Designing a nanobody against a K Homology domain

The binder covered a patch where helices and loops of the target lay beside a set of strands, with exposed hydrophobic side chains bordered by charged ones. The target was a K Homology domain-containing protein from an unclassified Candidatus Omnitrophota bacterium.

Target sequence: MDNLKISVLLERDDFKMEIIGRDARNIRCFEQETGVKVVIDDTPQRVFLVGTDLPSLENARRIMEKLVRDKKITEAKIKEYKKLCSE

Starting nanobody: QVQLQESGGGLVQAGGSLRLSCAASGSLPSFGYWTWYRQAPGKQREWVATMISPENLYYASSVEGRFTLSRDNAKNTVYLQMNSLKPEDTAVYYCNLRTMSGEYWGQGTQVTVSS

Co-folded model of the target and the binder:
Amino acid sequence: MDNLKISVLLERDDFKMEIIGRDARNIRCFEQETGVKVVIDDTPQRVFLVGTDLPSLENARRIMEKLVRDKKITEAKIKEYKKLCSE
Amino acid sequence: QVQLQESGGGLVQAGGSLRLSCAASGSLPSFGYWTWYRQAPGKQREWVATMISPENLYYASSVEGRFTLSRDNAKNTVYLQMNSLKPEDTAVYYCNLRTMSGEYWGQGTQVTVSS
């Protein structure tokens, strides 16, 4: 099965650490709640979402874009936006 | 598959220094990001530092200014330089590499700081 990969644009590279979170708590929570993998490397101003179906990836992208716009990411917000984007 | 090997731990007097290494081997994809964690007996594993790139580094407040991350790309090795060590830094230190293909942990290296 081929993986699909989409990108999420960041205003600043230091938002990568906010997506990861202390103890990797945000990135693990995001992956658990959305079912997609988050790939972070040194690509400037981008993180990637990887999955096998487009609806899940588009949903995860919407959630991630809301989190990035908030400029502060918590496990509670990840779960809140999952519920909001599942409507 | 990816294997991580930590080294450089040991016994040191308070105020001393140690340099930990984490070498990756196996079928690495291009790269991901590296994290050091530590765990003292009876405590939860604690985040220490993360390297996304040599220019994008983060440290826990308890180690900021004392610990420094660096990387040798040719050796697929990340280093944690630990200066001004304190007894509360005593722990098993684990490196973690997170890539597209998976998340990998080393077996840990013991650091003991005596007063």

Numbering runs sequentially along each chain, without an antibody scheme. All structures and binding changes came from a model that scored predicted interfaces, and none was measured.

At the start, binder Y33 and I52 shared target I20 and I40, while binder W47, T50 and Y58 gathered around target M17. Each design was built from and compared with the reference, the best design up to that point.

1. M100Q, in CDR3, was predicted to bind worse. Methionine had rested against target V39 on a strand, and the glutamine variant could not be placed reliably. A polar amide may have suited the valine less well in this background. The starting nanobody remained the reference.

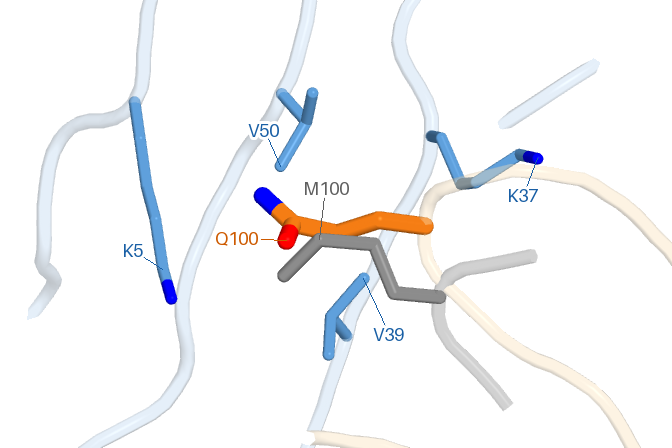
M100Q near target K5, K37, V39 and V50, with the old side chain gray, the new one orange and target residues blue. Dashes in these pictures mark polar contacts in a single prediction; the discussion ignores those that don't recur across predictions.

2. Y58I with S101D was predicted to diminish binding greatly. In CDR2, the tyrosine had lain against target D14 and M17, whereas S101 in CDR3 had no lasting partner. The model found no dependable arrangement for the pair, and neither mutation could be blamed individually.

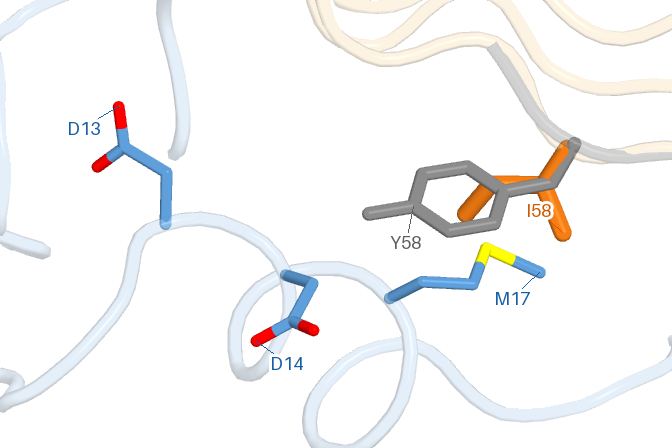
Y58I overlaid on the reference pose, beside target D13, D14 and M17.

3. F31K, Y33F and T99I together were predicted to stabilize the complex. In CDR1, lysine kept the phenylalanine's contact with target D41 and added a salt bridge to D42, a sensible match for an acidic loop. F33 held target I20, I27 and I40 as tyrosine had, without a hydroxyl to accommodate. In CDR3, I99 gave up threonine's faint contact with target K37. The credit could not be divided, and all three mutations entered the reference.

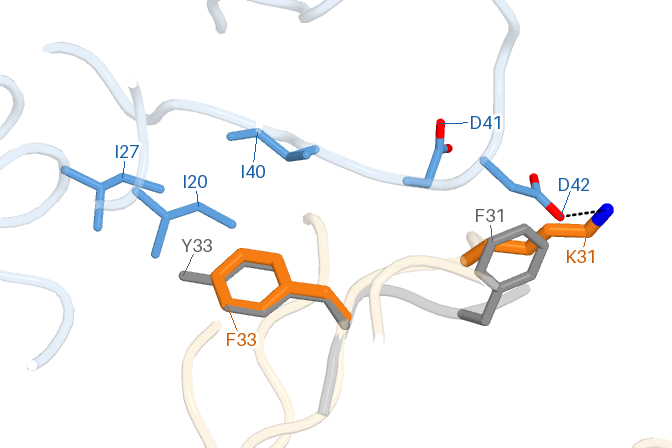
Y33F and F31K with target I20, I27, I40, D41 and D42.

4. M100Q, made on this new reference, was predicted to bind better. Methionine here reached both V39 and V50 of the target, and glutamine, similar in length, kept both contacts. These contacts did not explain the reversal from design 1, but the mutation's effect evidently depended on its background. Q100 was carried forward.

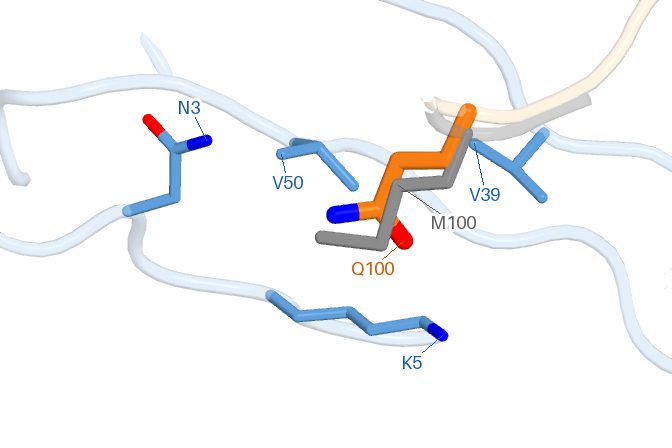
M100Q with target N3, K5, V39 and V50.

5. G32Y with E103W was far inferior by the score. G32 in CDR1 had only grazed target I40 and D41, and E103 in CDR3 had formed a salt bridge with target R28. No trustworthy complex emerged. Crowding at the glycine and loss of the charge pair were both plausible causes.

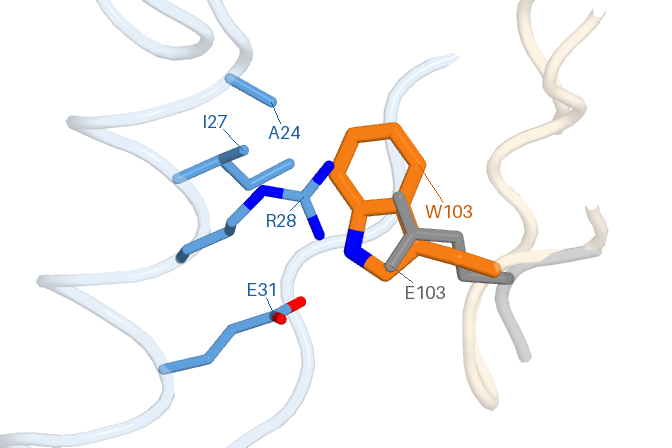
E103W overlaid on the reference pose, near target A24, I27, R28 and E31.

6. S53T with R98T was predicted to be highly damaging. S53 in CDR2 had merely brushed target D42. R98 in CDR3 had leaned on target I27 and paired with E31, despite the like charge of target R28 nearby. The variant's position was uncertain, but a short, neutral threonine could hardly have replaced both roles, making R98T the likelier cause.

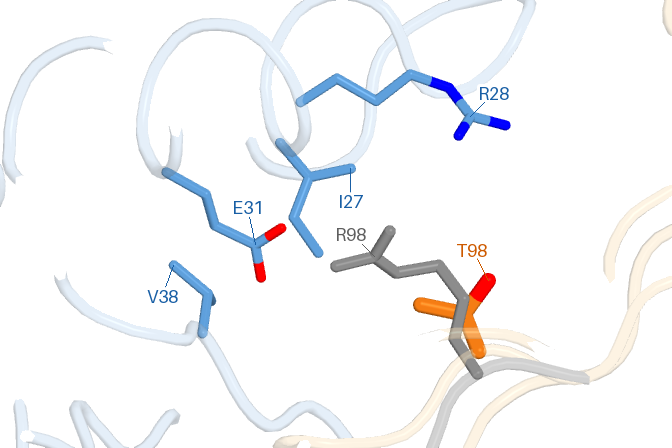
R98T overlaid on the reference pose, with target I27, R28, E31 and V38.

7. I52W, in CDR2, was predicted to destabilize the complex severely. Isoleucine had fitted among target K16, I20, I40 and D41. Tryptophan lost I20, and the binder shifted: W47 and T50 left target M17, and W47 lost its backbone hydrogen bond with target D23. The indole was probably too bulky for the site.

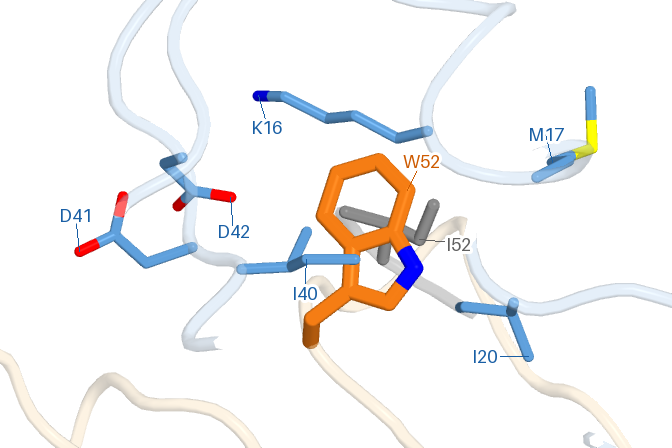
I52W among target K16, M17, I20, I40, D41 and D42.

8. N56K, also in CDR2, was predicted to bind much worse. Asparagine had hydrogen-bonded to the backbone of target D13, and the lysine variant gave no reliable structure. Although target D13 and D14 were acidic, the geometry of that bond apparently mattered more than an opposite charge.

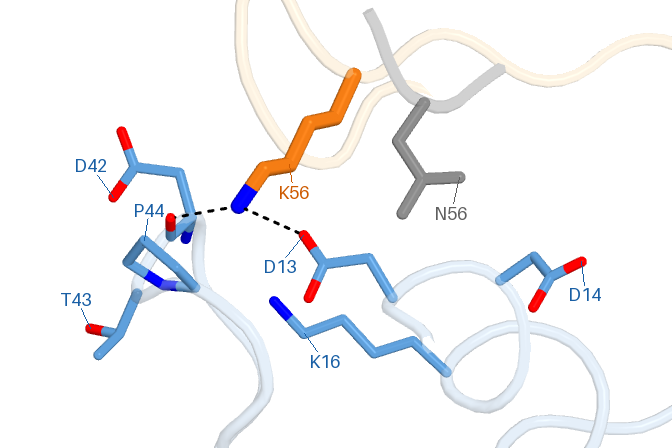
N56K near target D13, D14, K16, D42, T43 and P44.

9. N56R with E103D was predicted to diminish binding sharply. The original residues had bonded to target D13 and R28, respectively, and the model could not settle on a placement without them. Arginine may have been too long for the first link, or aspartate too short for the second.

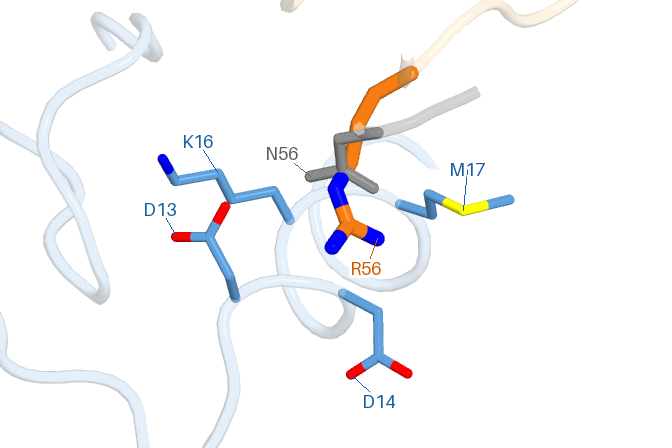
N56R beside target D13, D14, K16 and M17.

10. N56I was inferior by the score. Isoleucine still touched target D13, but its hydrocarbon side chain could not make asparagine's hydrogen bond. Simple contact seemed an incomplete substitute for that polar link.

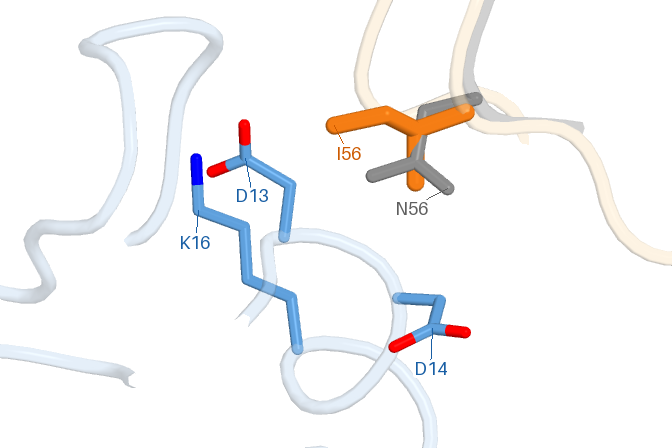
N56I with target D13, D14 and K16.

11. G32L, F33L and E103L were predicted to be very damaging in combination. They added bulk beside target I40 and D41, removed the aromatic ring from target I20, I27 and I40, and neutralized the partner of target R28. With no credible model of the complex, these effects could not be separated.

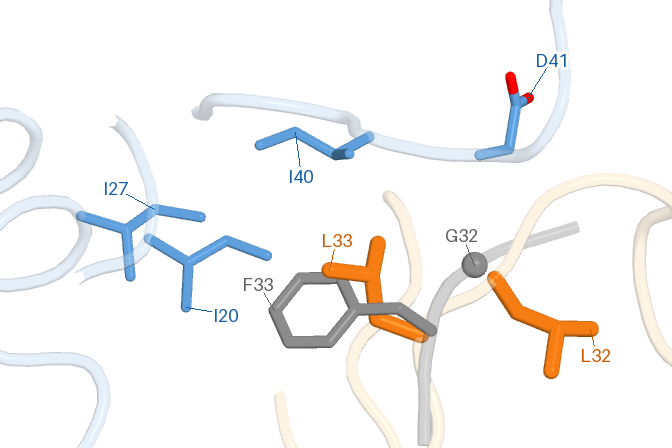
F33L and G32L overlaid on the reference pose, with target I20, I27, I40 and D41.

12. S53A, N56D and E103S were together predicted to bind far worse, and the binder's placement was unresolved. S53 had had little contact with target D42 to lose. However, aspartate at 56 lacked an amide donor and brought negative charge toward acidic target D13, while serine at 103 could not form a salt bridge with target R28. Either could have been costly.

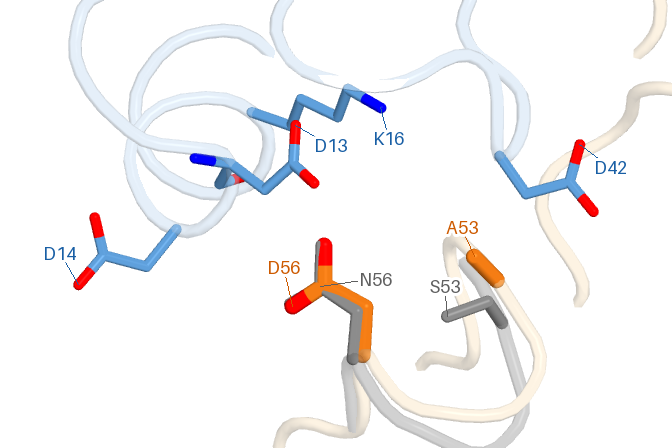
N56D and S53A overlaid on the reference pose, near target D13, D14, K16 and D42.

13. F33W with Y58R was predicted to destabilize the complex greatly. Tryptophan kept the three target isoleucines and also reached V38 and V39. Arginine kept target M17 but lost tyrosine's packing and backbone hydrogen bond with D14. The binder moved: W47 and T50 left target M17, N56 met it, W47 gained target A24, and S61 replaced W47 in hydrogen bonding to target D23. The new contacts apparently failed to offset the rearrangement.

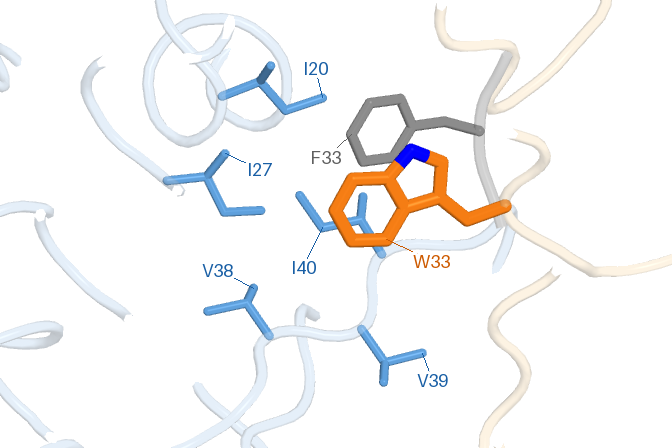
F33W with target I20, I27, V38, V39 and I40.

14. G32I with F33I scored as greatly inferior. Glycine had skimmed target I40 and D41, and phenylalanine had spanned target I20, I27 and I40. No convincing complex was found. Two adjacent branched side chains may have strained CDR1 or covered that patch less well than a flat ring.

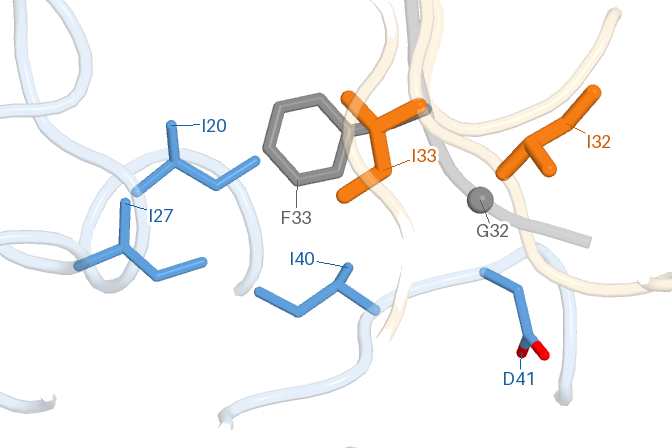
F33I and G32I overlaid on the reference pose, beside target I20, I27, I40 and D41.

15. T50I, N56F and Y58W, all in CDR2, were predicted to diminish binding substantially. I50 and W58 still met target M17, and F56 lay against target D13. However, the hydrogen bonds to the target's D13 and D14 backbone disappeared, as did packing on D14 and binder K31's packing on target D42. Extra hydrophobic bulk seemed a poor trade at this polar edge.

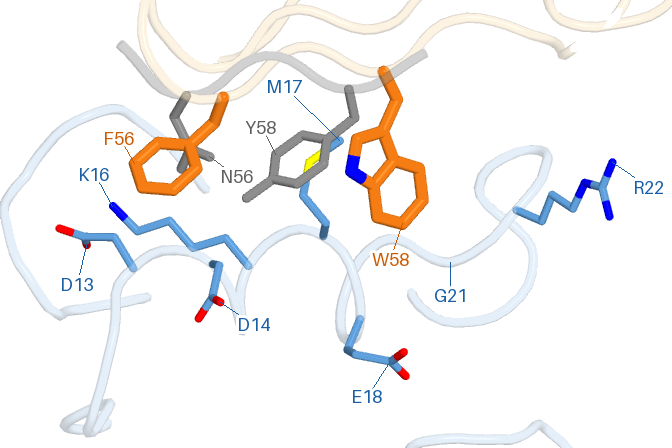
Y58W and N56F near target D13, D14, K16, M17, E18, G21 and R22.

16. I52V was predicted to bind much worse. Removing a single carbon from the residue nestled among target K16, I20, I40 and D41 left the binder without a dependable position. Alongside design 7, this suggested a close fit that valine underfilled and tryptophan overfilled.

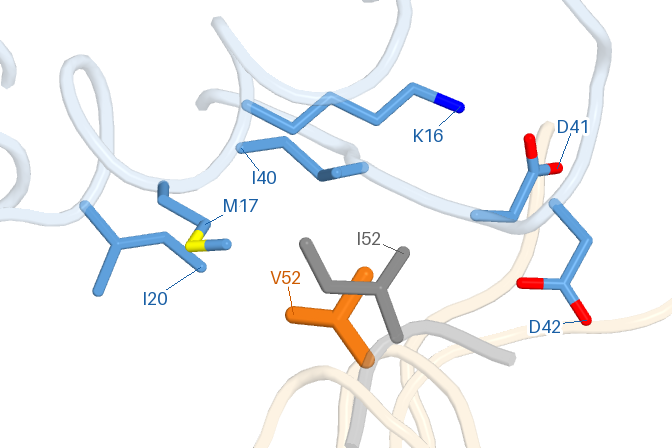
I52V among target K16, M17, I20, I40, D41 and D42.

17. S30P with Y58D was predicted to be advantageous. Neither residue at 30, in CDR1, held a lasting target contact. D58 kept target M17 but lost D14, and binder I52 gained M17. Binder K31 stopped packing on target D42, while W47 lost M17 and its hydrogen bond to D23. These contacts did not readily explain the gain, though proline may have steadied the loop. Both mutations joined the reference.

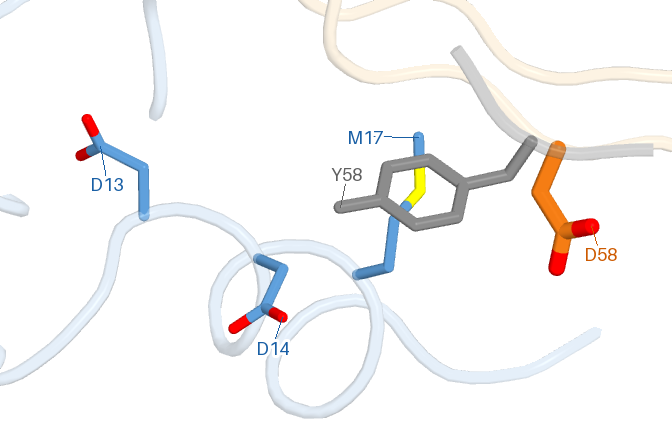
Y58D beside target D13, D14 and M17.

18. K31F with I99T, restoring two starting residues, was predicted to bind worse. Phenylalanine lost the salt bridge to target D42 and only skimmed D41. T99 gained a backbone hydrogen bond with target K37, which isoleucine had just grazed, but W47 left target D23 and Q100 left target V50. The lost charge pair was a plausible cause, though it was not isolated. The reference was kept.

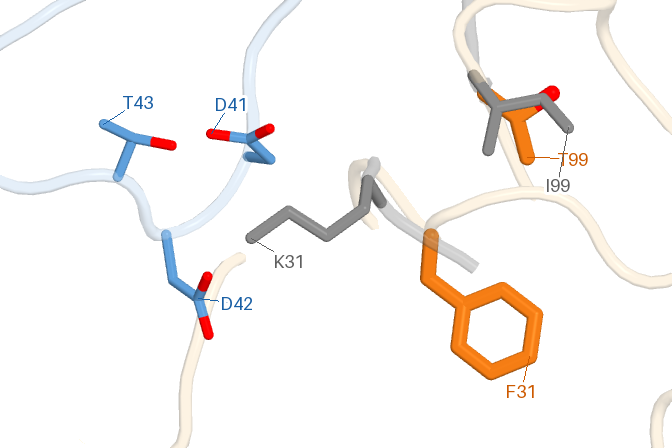
K31F and I99T, with target D41, D42 and T43.

Design 17 was the best overall, carrying S30P, F31K, Y33F, Y58D, T99I and M100Q. It was predicted to bind far better than the start, with a confidently modelled interface.

Final nanobody: QVQLQESGGGLVQAGGSLRLSCAASGSLPPKGFWTWYRQAPGKQREWVATMISPENLDYASSVEGRFTLSRDNAKNTVYLQMNSLKPEDTAVYYCNLRIQSGEYWGQGTQVTVSS

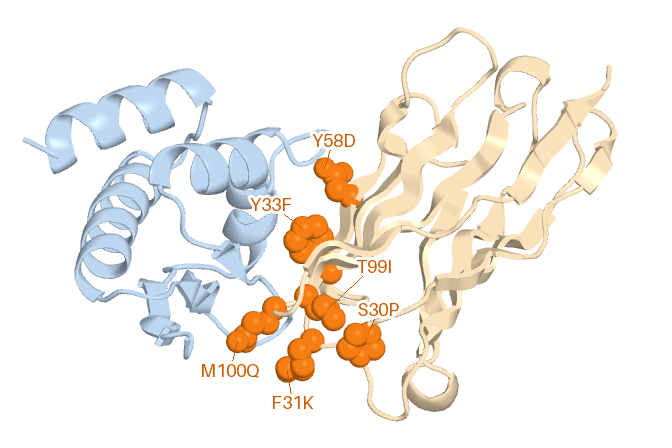
The final complex, with the target pale blue, the binder pale orange and side chains that differ from the start as orange spheres.

For this target, the predictions favored a closely fitted hydrophobic center: phenylalanine at binder 33 over target I20, I27 and I40, and isoleucine at 52 against M17, I20 and I40. Binder T50 and D58 also met target M17, and framework W47 lay on target R22 and D23. Glutamine at 100, helpful only in the later background, covered target V39 and V50 and hydrogen-bonded to K5.

Around that center, the favored design matched polar partners. Binder K31 and framework R71 paired with target D42, binder R98 with target E31, and binder E103 with target R28, while the amide of N56 bonded to the target's D13 backbone.

The predictions argued most directly against resizing I52 or replacing N56. They also disfavored enlarging G32, exchanging F33 for an aliphatic residue or tryptophan, and altering R98 or E103, although those mutations were only tried alongside others.